Minibinder design against a Lupinus phytocyanin domain: the edits and their predicted effects

Y13 is the residue to notice first on this target. It puts an aromatic ring with a hydroxyl on a helix whose other contact residues, V2, M5, L6, M9, L10, M16 and V17, are all greasy and ringless. The target is a phytocyanin domain-containing protein from Lupinus. Beside that helix, the site continues over strand residues G46, I64 and L90 and onto loops carrying I45, G65, S92 and G93, where the surface becomes more polar and exposes more backbone.

Target sequence: MVASMLFSMLVFYLKMVHAETYTVGDERGWTYNLAGWTEGKHFKIGDRVVFKYDPRKYDVVVIIGNKKAYDECITPAETVVYNTGNDEFLLSGGVNYFISNIPGQCEAGLKLAIETE

The binder is a minibinder of 77 residues, two helices joined by a glycine-rich loop. Helix 1 does most of the work. Its early residues, Q2, I5, E6 and E8, sat on the strand and loop around L90, S92 and G93. V9 and S12 met I45, and from E16 to L31 the helix ran along the target's helix in the opposite direction, ending at V2. Helix 2 added R71 at G93 and R75 at G65.

Starting design: NQPEIEEEVKYSQIIELLMFLKMILFMIILLILENGGGSGGAKRAIRKILRIISIIDIIIEYLEEEIKEMRRRRRNQ

In silico complex, binder last:
Amino acid sequence: MVASMLFSMLVFYLKMVHAETYTVGDERGWTYNLAGWTEGKHFKIGDRVVFKYDPRKYDVVVIIGNKKAYDECITPAETVVYNTGNDEFLLSGGVNYFISNIPGQCEAGLKLAIETE
Amino acid sequence: NQPEIEEEVKYSQIIELLMFLKMILFMIILLILENGGGSGGAKRAIRKILRIISIIDIIIEYLEEEIKEMRRRRRNQ
Repeated sequence: MVASMLFSMLVFYLKMVHAETYTVGDERGWTYNLAGWTEGKHFKIGDRVVFKYDPRKYDVVVIIGNKKAYDECITPAETVVYNTGNDEFLLSGGVNYFISNIPGQCEAGLKLAIETE
Repeated sequence: NQPEIEEEVKYSQIIELLMFLKMILFMIILLILENGGGSGGAKRAIRKILRIISIIDIIIEYLEEEIKEMRRRRRNQ
């Protein structure tokens, strides 16, 4: 009984420490209307997400824990704007909000919320 | 922004490791108790393990407060 419990705890621990990397939108990349992409996925602290897109057309800003800014499509002051076309982000605890900082895009639906367990 | 998140992830991973270690230590206490834990040597061993668990709890609490502070700062930006 104790040996089987220790084995189960070890397997659980090893699964917990394995970080996963997700490509946002899969083959679609960073684009409009991605809310459904998160369904069925289990994101945890330390996982990574990769935003792939044409940097001449789009950018990405991460806003962690600020639902108001996400809902209103407001980029807080001094927020870093990413525009490499292949941006990778570590997921923190809580809800990780991603928006476009290009005028009109976030309002048109270029935004995504990713909640970690 | 990302450097602060890396620190949060590191602290979170340390907490997970410490919680796992603590569970192992509790299992060791149970083994000692099942194998005739009434001896003086067994009682001394259990007290040492409980002290280690107490230290682990202090460290976890510190790390949890640091994470909470990091998240609070982000919400206020």

Each edit was tried on the best design so far, here called the current lead. The structures and the outcomes alike were computed from modelled interfaces, and nothing was measured in an experiment.

The first step was E6D/L17R/R71N. In the starting design, the binder's E6 lay against L90, L17 against Y13, and R71 against G93. With E6D/L17R/R71N, the overall complex was predicted to be more loosely bound, and the starting design stayed the current lead. None of the three new side chains had a placement the model could vouch for. A likely contributor is the charge that L17R brought to a greasy stretch of helix, though the three edits can't be separated.

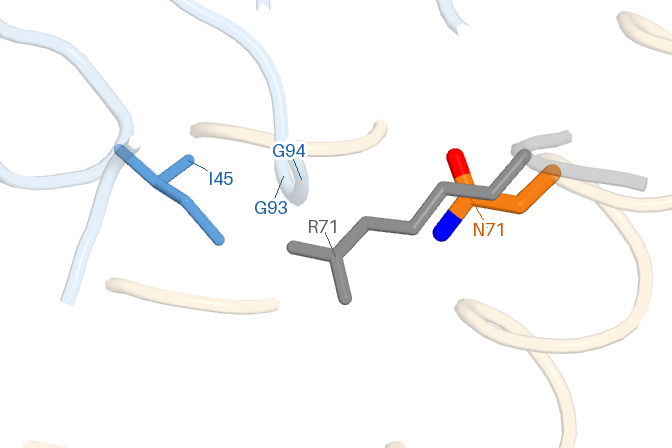
Close-up of R71N, with the old side chain in gray, the new one in orange and the target's I45, G93 and G94 in blue. The close-ups each come from a single predicted structure, whose polar contacts are dashed; only those that persist from model to model count as bonds in the text.

Next came V9L/L17I. V9 had been packed against I45 and G46, and L17 against Y13. Basically, V9L/L17I was predicted to push binding downward, so the lead was unchanged. Neither new side chain settled into a reliable position. Both edits kept the greasy character, so shape is the more likely issue: leucine is bulkier than valine, and isoleucine branches closer to the backbone than leucine. Which of the two mattered more is unknown.

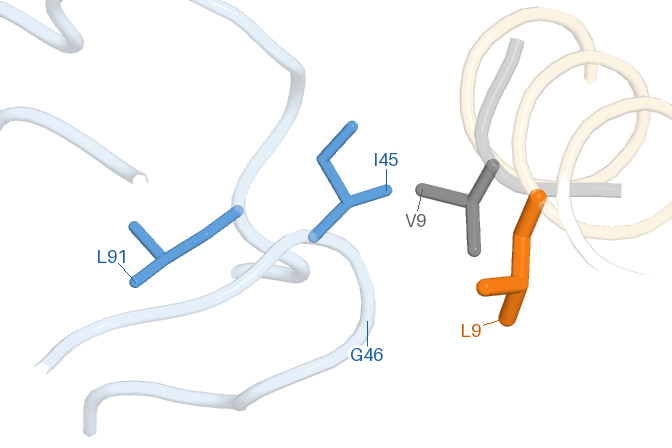
Close-up of V9L, with the target's I45, G46 and L91.

The following step, Q77A, changed the binder's last residue, which sits in a loose tail and had no lasting contact with the target. As far as binding the target goes, Q77A was predicted to be neutral, and it was not carried forward. The alanine made no lasting contact either, which fits a position that seems to lie outside the interface.

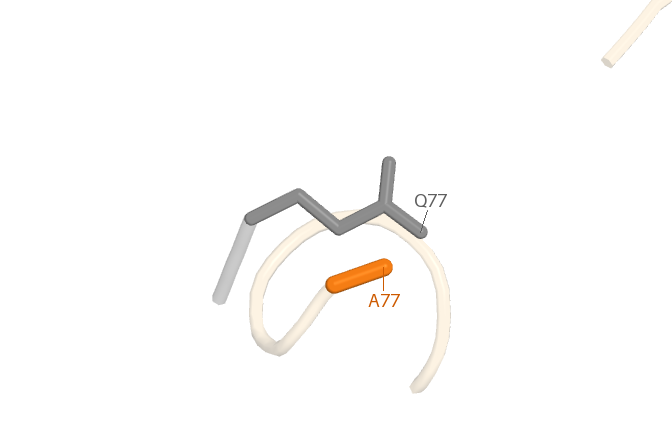
Close-up of Q77A, where no target residue is close enough to be drawn.

I5Q was then tried alone. I5, near the start of helix 1, had been nestled against I64, L90 and S92. With I5Q, the overall complex was predicted to be more loosely bound, and the lead stood. The glutamine had no dependable placement. The probable reason is polarity: glutamine carries an amide into a spot lined largely by I64 and L90, where a greasy side chain is more at home.

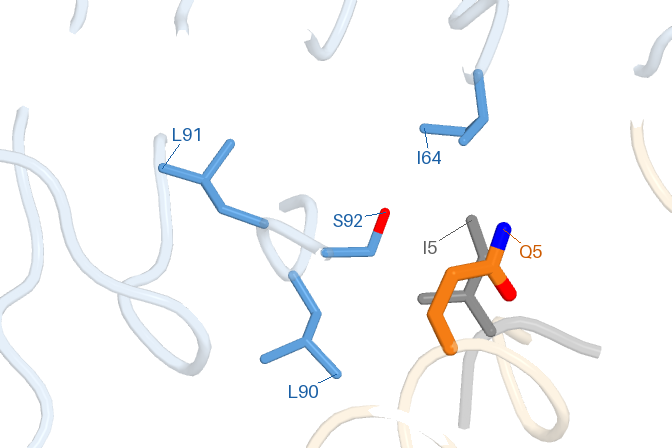
Close-up of I5Q, with the target's I64, L90, L91 and S92.

Q2I/L17Y returned to position 17 and paired it with the first turn of helix 1. Q2's side chain had made a hydrogen bond to the backbone of L90, while L17 had packed against Y13. Basically, Q2I/L17Y was expected to push binding downward, and the lead was kept. Neither replacement was placed with confidence. Isoleucine can't make a side-chain hydrogen bond, so losing that link to L90 is one plausible cost, but the share owed to L17Y can't be told.

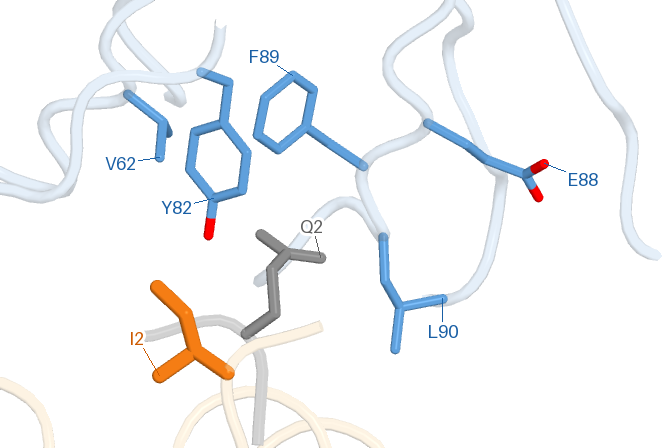
Close-up of Q2I, with the target's V62, Y82, E88, F89 and L90.

The next step, Q13N/R74L/R75Y, worked mostly on helix 2. Q13 had no lasting contact, R74 only grazed I64 and S92, and R75 lay against G65. As far as binding the target goes, Q13N/R74L/R75Y was predicted to be beneficial, and it became the current lead. L74 now packed properly on I64, Y75 kept the contact with G65, and N13 came within slight reach of V17. Elsewhere, the binder's E8 gained a hydrogen bond with S92. Greasy L74 against greasy I64 is the simplest explanation, but the three edits arrived together and none can claim the gain.

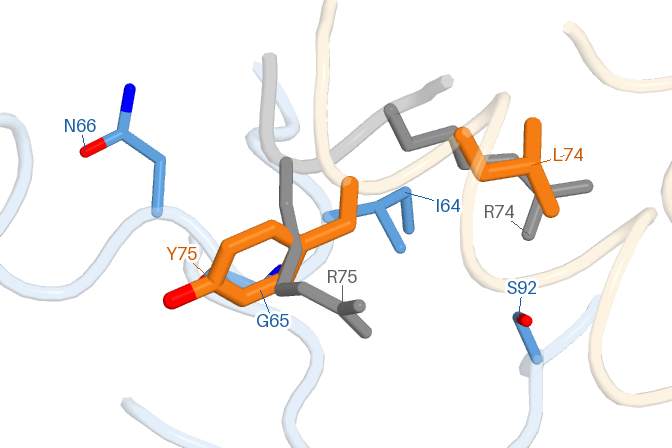
Close-up of R75Y and R74L, with the target's I64, G65, N66 and S92.

V9H came next, on this new lead, where V9 was touching I45, G46 and L90. With V9H, the overall complex was predicted to be much more loosely bound, and the lead did not change. The histidine had no trustworthy placement. It is both larger and more polar than valine, and either trait could hurt beside I45 and L90. Since the edit was made alone, the large predicted loss belongs to this position.

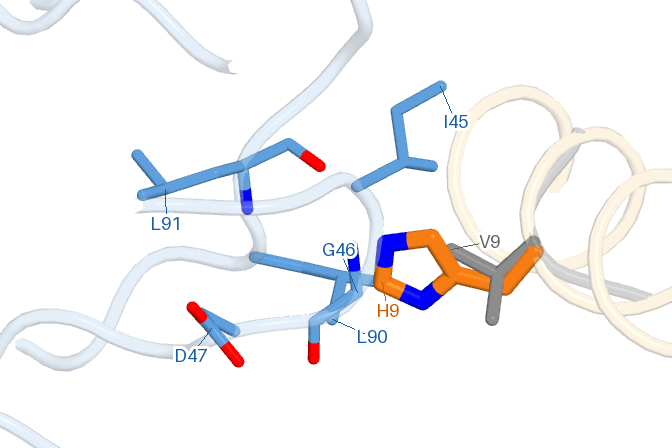
Close-up of V9H, the variant laid onto the earlier design's pose, with the target's I45, G46, D47, L90 and L91.

I5V revisited position 5 with a milder change. In the current lead, I5 packed on L90 and S92. Basically, I5V was predicted to push binding upward, and V5 was carried forward. The valine touched the same two residues, so the contacts alone don't explain the gain. Valine is greasy like isoleucine but one carbon smaller, and a slightly easier fit is a reasonable guess.

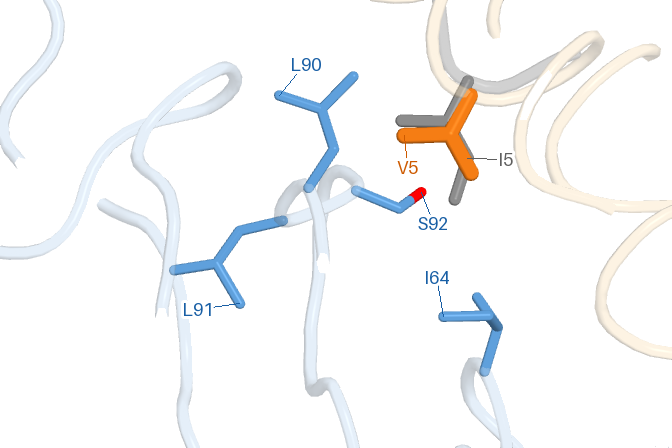
Close-up of I5V, with the target's I64, L90, L91 and S92.

I24L/R71N/L74V touched both helices. I24 had only brushed M9, R71 packed on G93, and L74 packed on I64. As far as binding the target goes, I24L/R71N/L74V was predicted to be strongly detrimental, and it was dropped. Oddly, the local contacts looked sound: L24 packed on M9, N71 kept G93 and added a hydrogen bond to S92, and V74 still met I64. E8 and V9 also packed on I45. Against that, E6 and V9 both lost L90, and Y75 lost N66. Those losses may matter, but the contacts don't fully account for so large a drop, nor do they single out one edit.

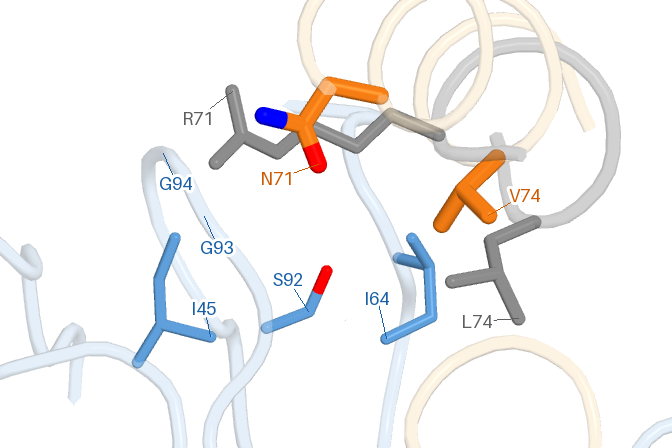
Close-up of R71N and L74V, with the target's I45, I64, S92, G93 and G94.

Q77K went back to the tail, where Q77 now came just within range of the target's P76. With Q77K, the overall complex was predicted to be just as tightly bound, and the lead was retained. The lysine stayed near P76 and came close to the target's E78, an opposite charge, but only in passing. Contact that slight probably adds little.

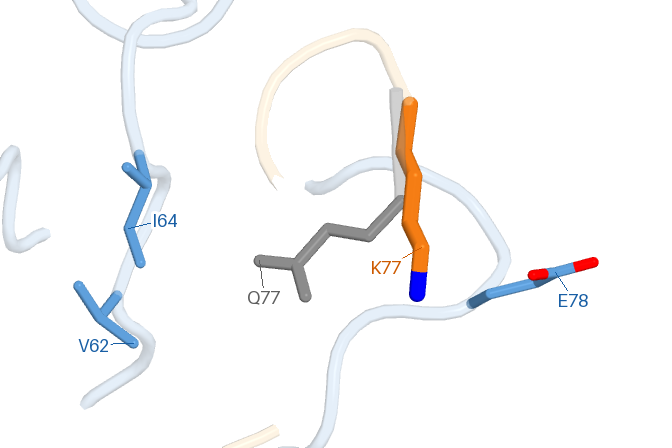
Close-up of Q77K, with the target's V62, I64 and E78.

Q2K/F20M edited two places far apart on helix 1. Q2 held its hydrogen bond to the backbone of L90, and F20 was packed among M9, L10 and Y13. Basically, Q2K/F20M was predicted to push binding sharply downward, and the lead stayed in place. K2 made no lasting contact, and M20 kept only M9. The binder's N1 partly filled in, packing on F89 and L90 and bonding to the backbone of L90, while E6 lost its contact with L90. Giving up the broad ring of F20 is a likely part of the cost, though Q2K may share it.

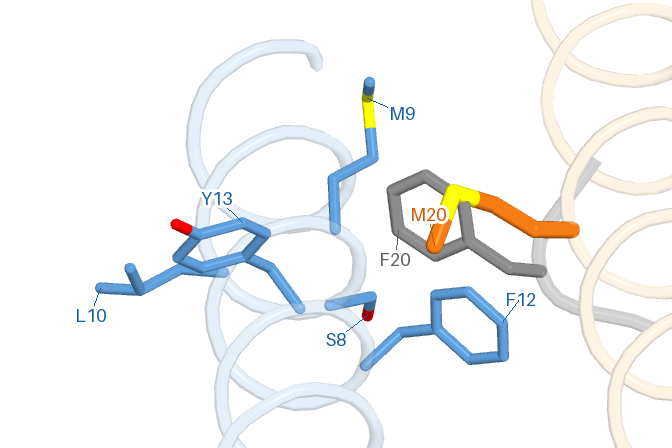
Close-up of F20M, with the target's S8, M9, L10, F12 and Y13.

S12L was a single edit at the middle of helix 1, where S12 just reached I45. As far as binding the target goes, S12L was predicted to be detrimental, and serine was kept. The leucine packed more fully on I45, so the contacts point the other way from the outcome and don't explain it.

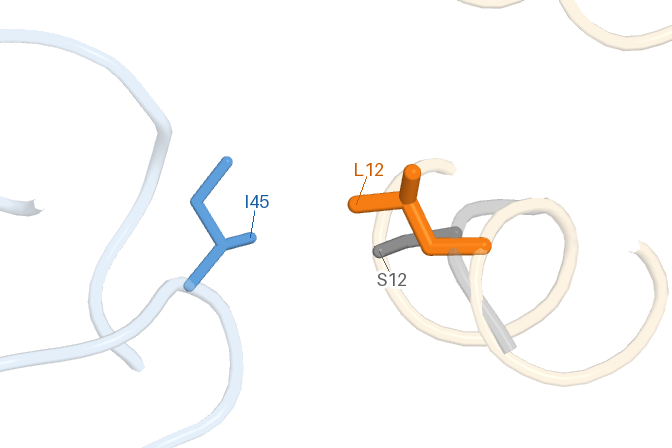
Close-up of S12L, with the target's I45.

S12H/L17F took up position 12 again, together with position 17. S12 still had its slight contact with I45, and L17 its packing on Y13. With S12H/L17F, the overall complex was predicted to be more tightly bound, and both edits joined the current lead. H12 packed on I45, F17 packed on Y13, and N1 gained a hydrogen bond with Y82. A flat, greasy ring at 17 probably suits the ring of Y13, but the pair was never split, so histidine may deserve some of the credit.

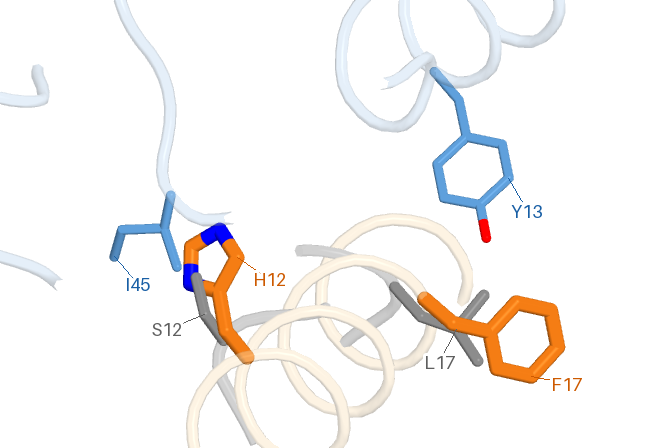
Close-up of L17F and S12H, with the target's Y13 and I45.

E16D/L31I made two conservative changes on helix 1. E16 lightly touched Y13, M16 and V17, and L31 packed on V2 near the far end of the site. Basically, E16D/L31I was predicted to push binding nowhere, and neither edit was kept. D16 packed on V17, and I31 still covered V2. Each swap preserved the character of the side chain, charged for charged and greasy for greasy, which may be why so little changed.

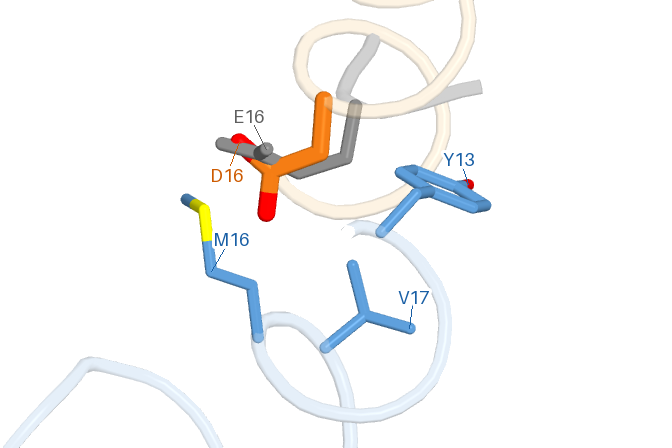
Close-up of E16D, with the target's Y13, M16 and V17.

E16L/M27F/Y75E was next. E16 had the same light contacts as before, M27 packed on M5, L6 and M9, and Y75 lay against G65 and N66. As far as binding the target goes, E16L/M27F/Y75E was predicted to be beneficial, and it became the current lead. L16 packed firmly on M16 and V17, F27 kept its old partners and added V2, and E75 held on to G65 but not N66. I24 now packed on M9, while N1 lost its bond with Y82. The likeliest reason is more greasy surface along the target's helix, from L16, F27 or both.

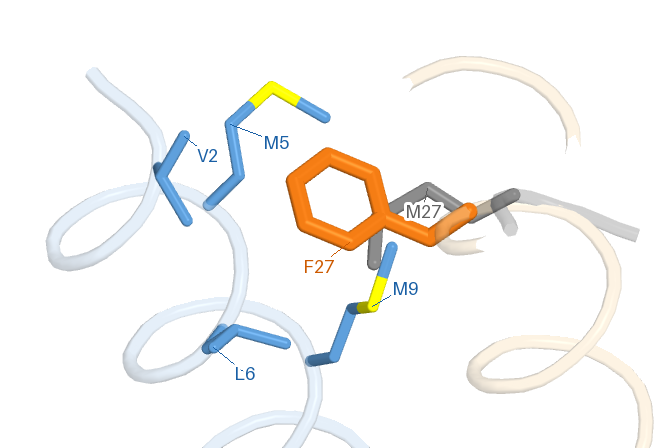
Close-up of M27F, with the target's V2, M5, L6 and M9.

L16W/F17L/R71K then altered three contact positions. L16 was packed on M16 and V17, F17 on Y13, and R71 on G93. With L16W/F17L/R71K, the overall complex was predicted to be more loosely bound, and the lead was kept. W16 and L17 touched the same target residues as their predecessors, while K71 only skimmed S92, G93 and G94. The weaker hold at 71 and the lost ring at 17 are both plausible causes, and the step can't choose between them.

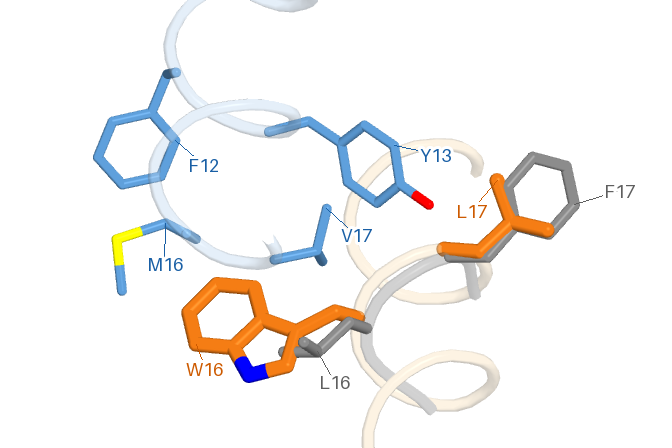
Close-up of L16W and F17L, with the target's F12, Y13, M16 and V17.

E7K/E64K reversed the charge at one position on each helix, and neither glutamate had a lasting contact with the target. Basically, E7K/E64K was predicted to push binding nowhere, and the lead was unchanged. Both lysines were equally out of touch with the target, which is the likely reason.

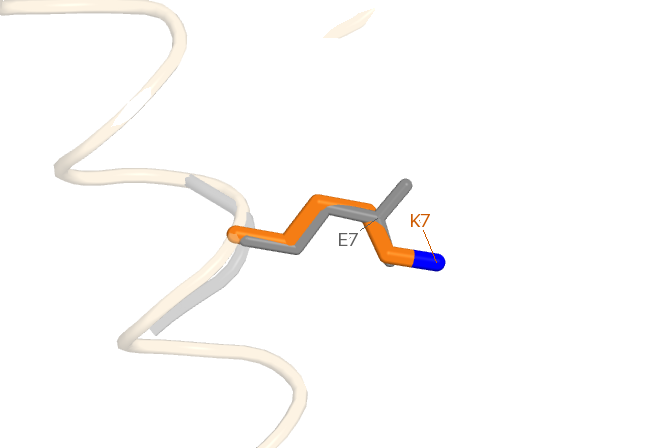
Close-up of E7K, where no target residue is close enough to be drawn.

That left the design from E16L/M27F/Y75E as the overall best. It differs from the start by I5V, S12H, Q13N, E16L, L17F, M27F, R74L and R75E, and it was predicted to bind far better than the starting design, with a confidently modelled interface.

Final design: NQPEVEEEVKYHNIILFLMFLKMILFFIILLILENGGGSGGAKRAIRKILRIISIIDIIIEYLEEEIKEMRRRLENQ

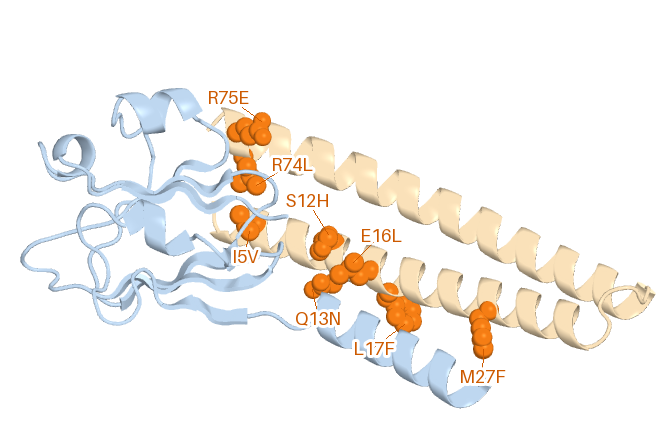
The whole final complex, with the target in pale blue, the binder in pale orange, and the side chains that differ from the start as orange spheres.

Taken together, the predictions favor a binder that treats this target as two surfaces. Along the target's helix they favor greasy side chains from helix 1: leucine at 16 over M16 and V17, phenylalanine at 17 and 20 near Y13, phenylalanine at 27 over V2, M5, L6 and M9, and leucine or isoleucine at 31 on V2. At 17, arginine, isoleucine, tyrosine and a return to leucine all appeared in steps that lost ground, though always with other edits, so the preference for phenylalanine is suggestive rather than proven.

Around L90 and I45 the predictions favor small, greasy side chains. Valine did better than isoleucine at 5, where glutamine did worse, and those edits were made singly. Valine at 9 looks worth protecting, since histidine alone was costly and leucine fell in a losing pair. Position 12 is less clear: leucine alone lost, while histidine came in with a winning pair.

At the polar edge, Q2 and E8 are worth keeping for their hydrogen bonds to the backbone of L90 and G93, and E8 also for its bond with S92. On helix 2, arginine at 71 stayed through every lead, and asparagine and lysine there came only in losing combinations. Leucine at 74 suits I64, while 75 accepted tyrosine and then glutamate in winning combinations, so its needs remain open. What to avoid, on these predictions, is polarity at 5, bulk at 9, and the loss of the ring at 20, the last of these seen only alongside Q2K. Edits at 7, 64 and 77, which barely meet the target or miss it altogether, are unlikely to repay much effort.